Designing a minibinder against a sigma-70 region 2 domain

The binder covers a mostly helical surface of an RNA polymerase sigma-70 region 2 domain-containing protein, where hydrophobic side chains lie among charged ones. It is a 63-residue minibinder that meets this surface with its first and third helices.

Target sequence: MAHHVKNKDLREEIIICKEQDKLTDKALDMFMVMAEKFSNKLTYVYPEDKEDCISFAVMDCYQYWRGYDPEKSQNAFAYYTQIIKNGFAKGWRRLYGNMPKSSKISISQHSIYNL

Starting binder: MDIKKVIRVLSDTKDYFKKKDPGKPPSKITIEDVLEFYRAMGIPESDLSKRDIKMLQILLKMQ

Backbone model:
Amino acid sequence: MAHHVKNKDLREEIIICKEQDKLTDKALDMFMVMAEKFSNKLTYVYPEDKEDCISFAVMDCYQYWRGYDPEKSQNAFAYYTQIIKNGFAKGWRRLYGNMPKSSKISISQHSIYNL
Amino acid sequence: MDIKKVIRVLSDTKDYFKKKDPGKPPSKITIEDVLEFYRAMGIPESDLSKRDIKMLQILLKMQ
């Protein structure tokens, strides 16, 4: 069961994707796993809000995946995690940005998971 | 799950039009192009739910 995405596996898969200029199913699955794991760090008003944020994060990965340069950095995991974080921030702001508690989401600031 | 299907559909549509209309940039693919791809493959348009179409439209705007 693949419940973690290892940097080495991600980096190697992105190299394959770049060689063919197309995301593989395996890379897309890795993005899904990373987004799902990140989603568990936040609290949502409705269950469907979690799925919306995951979708935005994975859409961002699909849009910008070519931006990682394996020649310049060995840390693919950090690169795609940042894309995922930005996608969740956009999604969370779209969902809750007009609420009284509409401050920018911060895992350490809004999550009981840090206490 | 739903987003993986949507991304696959868009990716396959881009591959289809790369062969059929090489002058069309992949960033210019529209929802009508996705539906044309479906018709060409013999897949009924009802295979795409309203949510799938909404997600496709969001994804197409991000291009």

All structures and changes in binding here are computed predictions, not measurements. Each mutant is made from the working design, the best one so far, and compared with it. Edits are always in the binder.

Q: Binder I7, in the first helix, rests against target L28, V58 and Y62, while L59, in the third, touches target M59 and Y62. What happens with I7L and L59M together?

A: Predicted affinity decreases sharply, and the mutant cannot be placed reliably on the target. Both edits keep hydrophobic character, so shape may matter, but their effects cannot be separated.

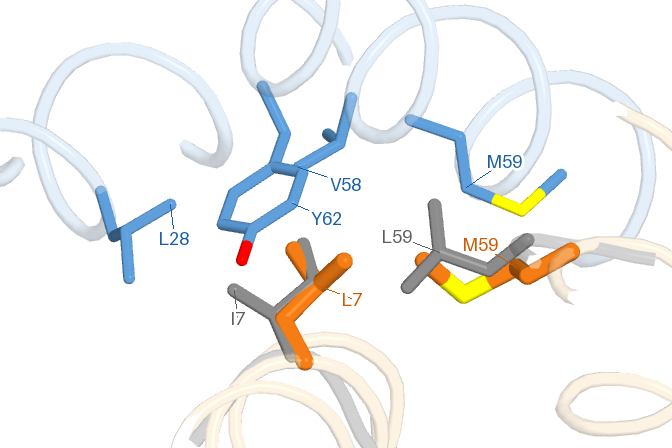
I7L and L59M near target L28, V58, M59 and Y62, with old side chains gray, new ones orange and target residues blue. These views use one predicted model apiece and draw its polar contacts as dashes; the text goes by what most predictions agree on, which may be fewer bonds.

Q: What does L59D do, putting an acid in place of the leucine that lies against target M59 and Y62?

A: It decreases predicted affinity. The aspartate reaches target M59 but not Y62. Binder I7 gains contact with M59, but binder I58 and M62 lose theirs, and M62 also loses its backbone hydrogen bond to target Q63. A negative charge is probably costly beside this hydrophobic patch.

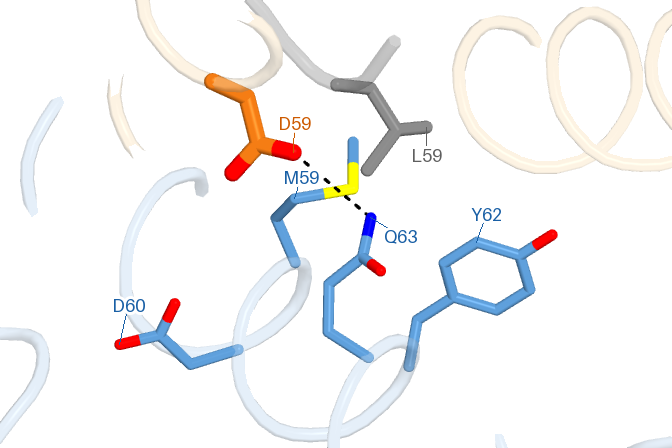
L59D with target M59, D60, Y62 and Q63.

Q: Binder K14, in the first helix, hydrogen-bonds to target Y62. How does K14G fare?

A: Predicted affinity decreases. Glycine makes no lasting contact with the target. The missing hydrogen bond is a likely cause, and glycine's flexibility may also loosen the helix.

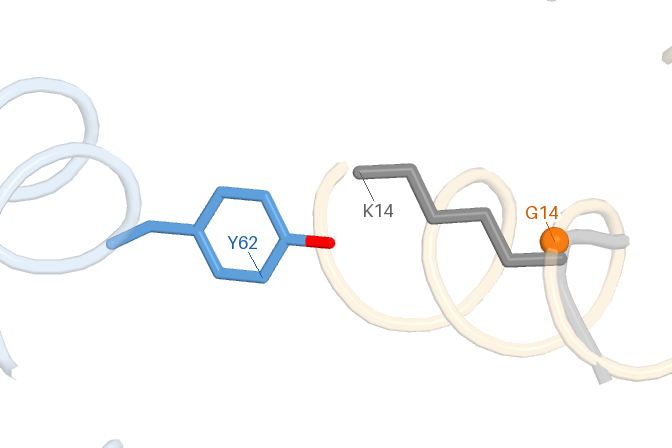
K14G beside target Y62.

Q: Near the start of the first helix, binder I3 sits against target M32, S55 and M59. What follows from I3M?

A: A large decrease in predicted affinity follows, with no dependable bound arrangement. Methionine is hydrophobic too, but longer and more flexible, which suggests that the site favors isoleucine's compact, branched shape.

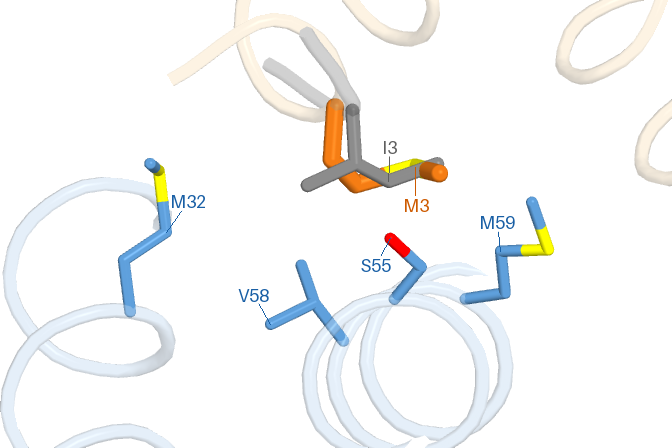
I3M among target M32, S55, V58 and M59.

Q: Binder L10, also in the first helix, leans on target Y62. What is the effect of L10E?

A: Predicted affinity is essentially unchanged. Glutamate still lies against Y62 and adds a hydrogen bond to it, perhaps offsetting the lost hydrophobic bulk. The working design keeps leucine.

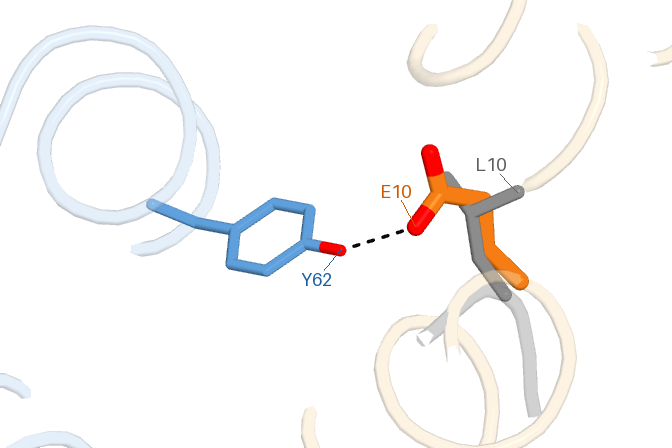
L10E beside target Y62.

Q: What if I7P puts proline where isoleucine meets target L28, V58 and Y62?

A: Predicted affinity decreases steeply, and no trustworthy complex emerges. Proline lacks the backbone hydrogen a helix needs, so it probably distorts the first helix as well as removing isoleucine's fit.

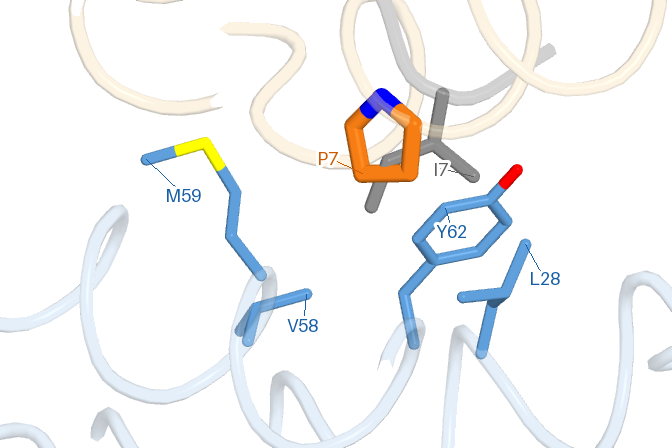
I7P with target L28, V58, M59 and Y62.

Q: Binder I3 contacts target M32, S55 and M59, and binder M55, in the third helix, also touches M59. How do I3W and M55I do as a pair?

A: The pair brings a large decrease in predicted affinity and leaves the binder's placement uncertain. Bulky tryptophan may crowd a site that already disfavored methionine, but M55I could also contribute.

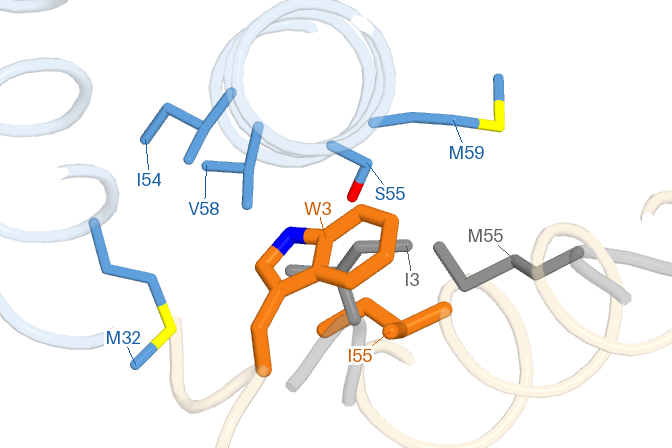
I3W and M55I with target M32, I54, S55, V58 and M59.

Q: The next mutant combines I7M and L59F. Both old residues touch target Y62, with I7 also reaching L28 and V58, and L59 reaching M59. What is the result?

A: Predicted affinity decreases greatly, and there is no reliable complex to inspect. A longer chain and an aromatic ring might each disturb the packing around Y62, but this mutant cannot tell them apart.

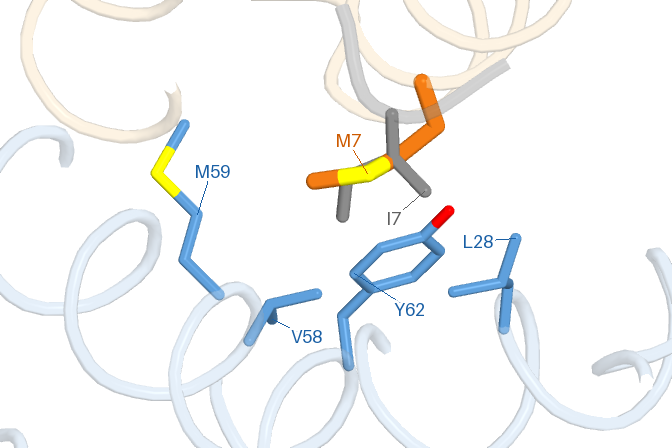
I7M near target L28, V58, M59 and Y62.

Q: I7V shortens the isoleucine that contacts target L28, V58 and Y62 by one carbon. What does that do?

A: Predicted affinity decreases, though less than in the earlier mutants at this position. Valine holds on to L28 and Y62 but no longer reaches V58. It shares isoleucine's branching next to the backbone, which may preserve the overall fit while leaving a small gap.

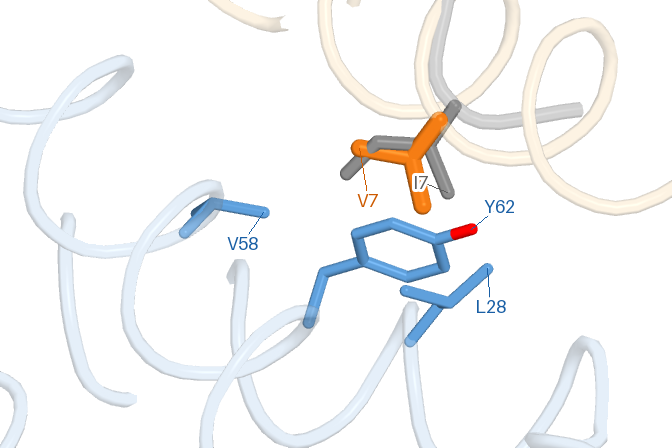
I7V with target L28, V58 and Y62.

Q: Binder V9 is in the first helix and has no persistent contact with the target. What comes of V9A?

A: Predicted affinity increases, and this mutant becomes the working design. Alanine makes no contact either. Elsewhere, binder M1 picks up target E51, while binder M62 loses its backbone hydrogen bond to Q63. These shifts do not clearly explain the gain; alanine's stronger preference for helices may steady the binder.

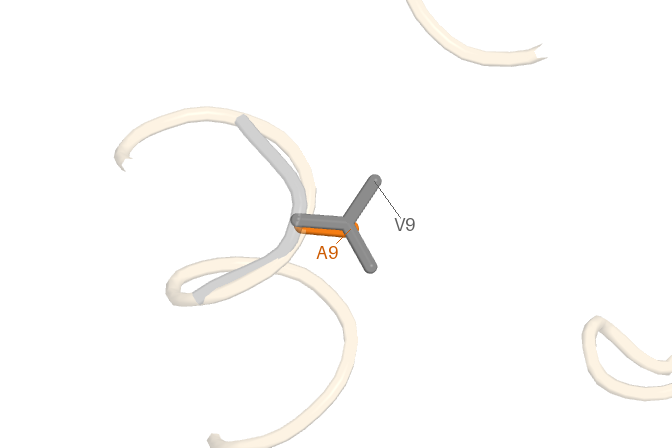
V9A, with no target residue close enough to draw.

Q: In the new working design, binder L59 touches target M59. How does L59A compare?

A: Predicted affinity stays about level, and leucine is retained. Alanine still touches M59, and its backbone hydrogen-bonds to target Q63. Nearby contacts reshuffle, with binder I7 gaining M59 and binder M62 losing it. The earlier loss with aspartate therefore seems to reflect charge more than reduced size.

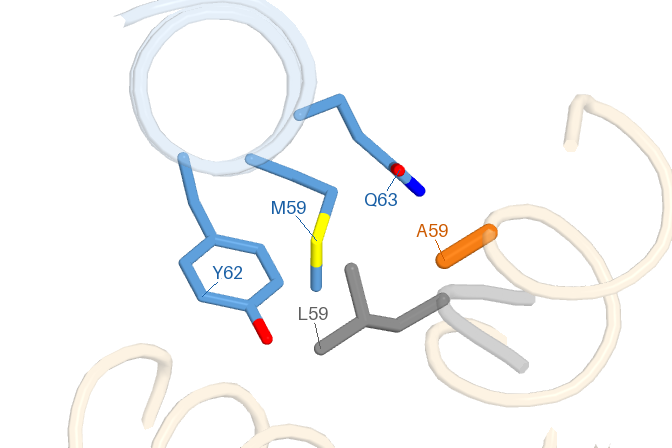
L59A with target M59, Y62 and Q63.

Q: Binder I7 still lies against target L28, V58 and Y62. What does I7M do by itself?

A: Predicted affinity decreases by a wide margin, and the bound position is again unresolved. Methionine here is damaging even without L59F. Taken with the other edits at position 7, this suggests a need for both isoleucine's branching and its reach.

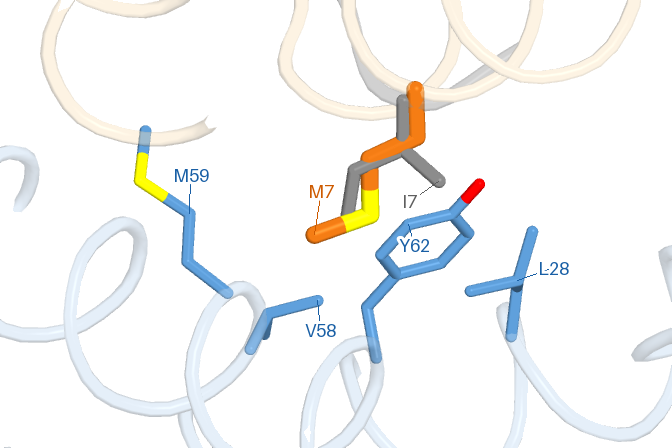
I7M with target L28, V58, M59 and Y62.

Q: In the third helix, binder R51 forms salt bridges with target E51 and D52, while K54 has no regular target partner. What happens with R51K and K54E?

A: Predicted affinity increases, and both edits enter the working design. Lysine keeps the bridge to D52 only, and E54 makes no stable contact in this model. Binder M55 gains target S55, while M1 loses M32 and E51, and I3 loses V58. The contacts give no clear explanation. Better charge balance along the helix is possible, but neither edit can be credited alone.

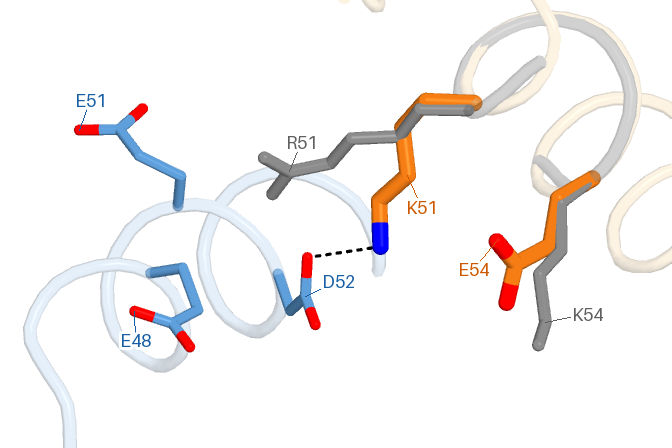
R51K and K54E near target E48, E51 and D52.

Q: Binder D12, in the first helix, now has a salt bridge to target K22, and I58, in the third, rests on target F56 and R94. How do D12Q and I58L fare together?

A: There is a large decrease in predicted affinity. Glutamine gives up the bridge, while leucine keeps F56 and R94. Among other shifts, binder M55 loses target S55. The lost charge pair is a plausible cause, although leucine's different shape may share the responsibility.

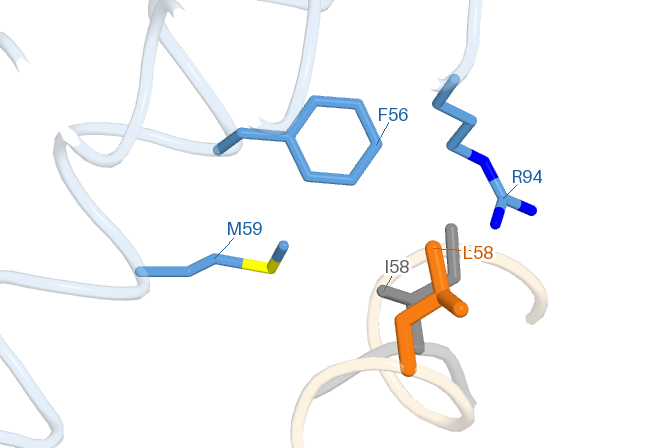
I58L with target F56, M59 and R94.

Q: Binder I29 lies in a loop and does not consistently touch the target. What is the effect of I29V?

A: Predicted affinity hardly moves, so the edit is not kept. Valine also stays clear of the target, and binder M62 gains a contact with Q63. A modest trim away from the interface appears to be tolerated.

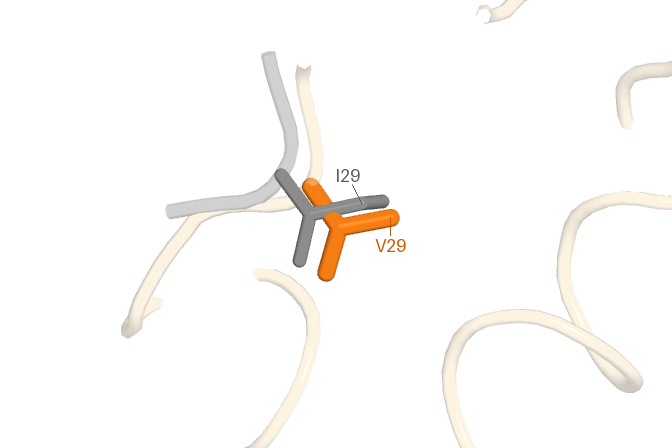
I29V, with no target residue near enough to show.

Q: Binder M55 now lies against target D52 and S55. What does M55Y bring?

A: Predicted affinity increases, and Y55 joins the working design. Tyrosine keeps those contacts, extends to target F56 and M59, and hydrogen-bonds to D52. Binder M62 also gains Q63. Tyrosine likely suits this mixed patch because its ring covers hydrophobic surface while its hydroxyl can pair with the acid.

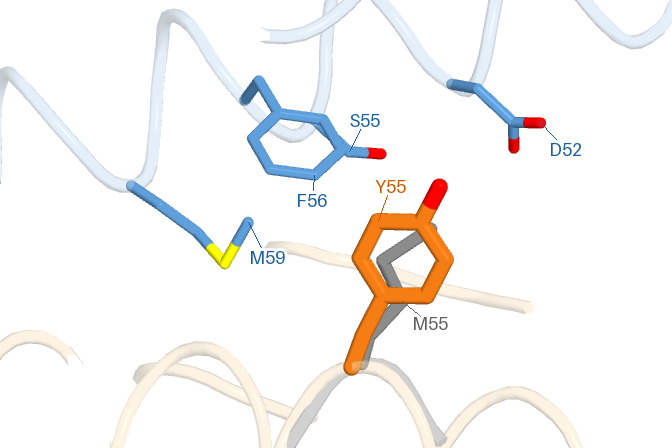
M55Y with target D52, S55, F56 and M59.

Q: Neither binder T13, in the first helix, nor K50, in the third, has a lasting target contact. What follows from T13A and K50P?

A: Predicted affinity is much the same, and neither edit is adopted. The new residues also stay off the target, and binder K4 loses its contact with L28. Proline may be tolerated because it falls near the start of its helix, though the two edits could also offset each other.

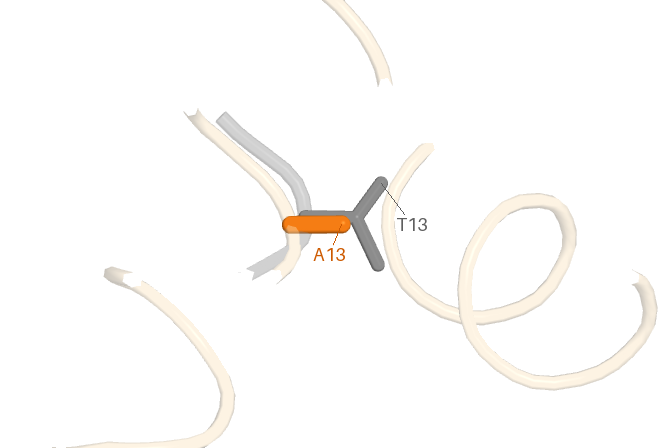
T13A and K50P, with no target residue close enough to draw.

The best design overall carries V9A, R51K, K54E and M55Y. Its predicted affinity is far higher than that of the starting binder, and its interface is modelled with confidence.

Final binder: MDIKKVIRALSDTKDYFKKKDPGKPPSKITIEDVLEFYRAMGIPESDLSKKDIEYLQILLKMQ

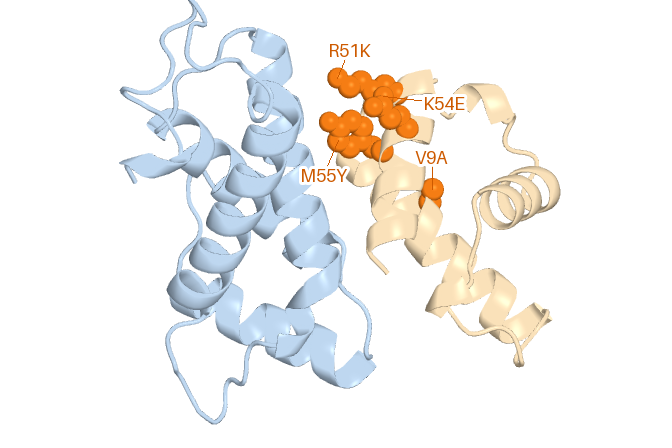
The whole final complex, with the target pale blue, the binder pale orange and side chains that differ from the start as orange spheres.

The predictions favor a closely fitted hydrophobic center, with binder I3 against target M32, S55 and M59, and I7 against L28, V58 and Y62. Isoleucine does best among the residues tried at both positions. On the third helix they favor tyrosine at 55, spanning target D52, S55, F56 and M59, while binder I58, L59 and M62 complete the cover over M59. Position 59 accepts leucine or alanine, and position 10 leucine or glutamate.

Around that center, the final model pairs complementary groups. Binder K14 hydrogen-bonds to target Y62, and binder K4, R8, D15 and K51 form salt bridges with target D29, D25, K22 and D52, respectively. Binder E54 bridges to target R94, a contact not seen when that edit first appeared. Most of these pairs are not tested individually. Away from the interface, alanine is favored over valine at position 9.

The predictions argue against reshaping I3 or I7, even with other hydrophobic residues, and against proline at 7, glycine at 14, aspartate at 59, and D12Q combined with I58L.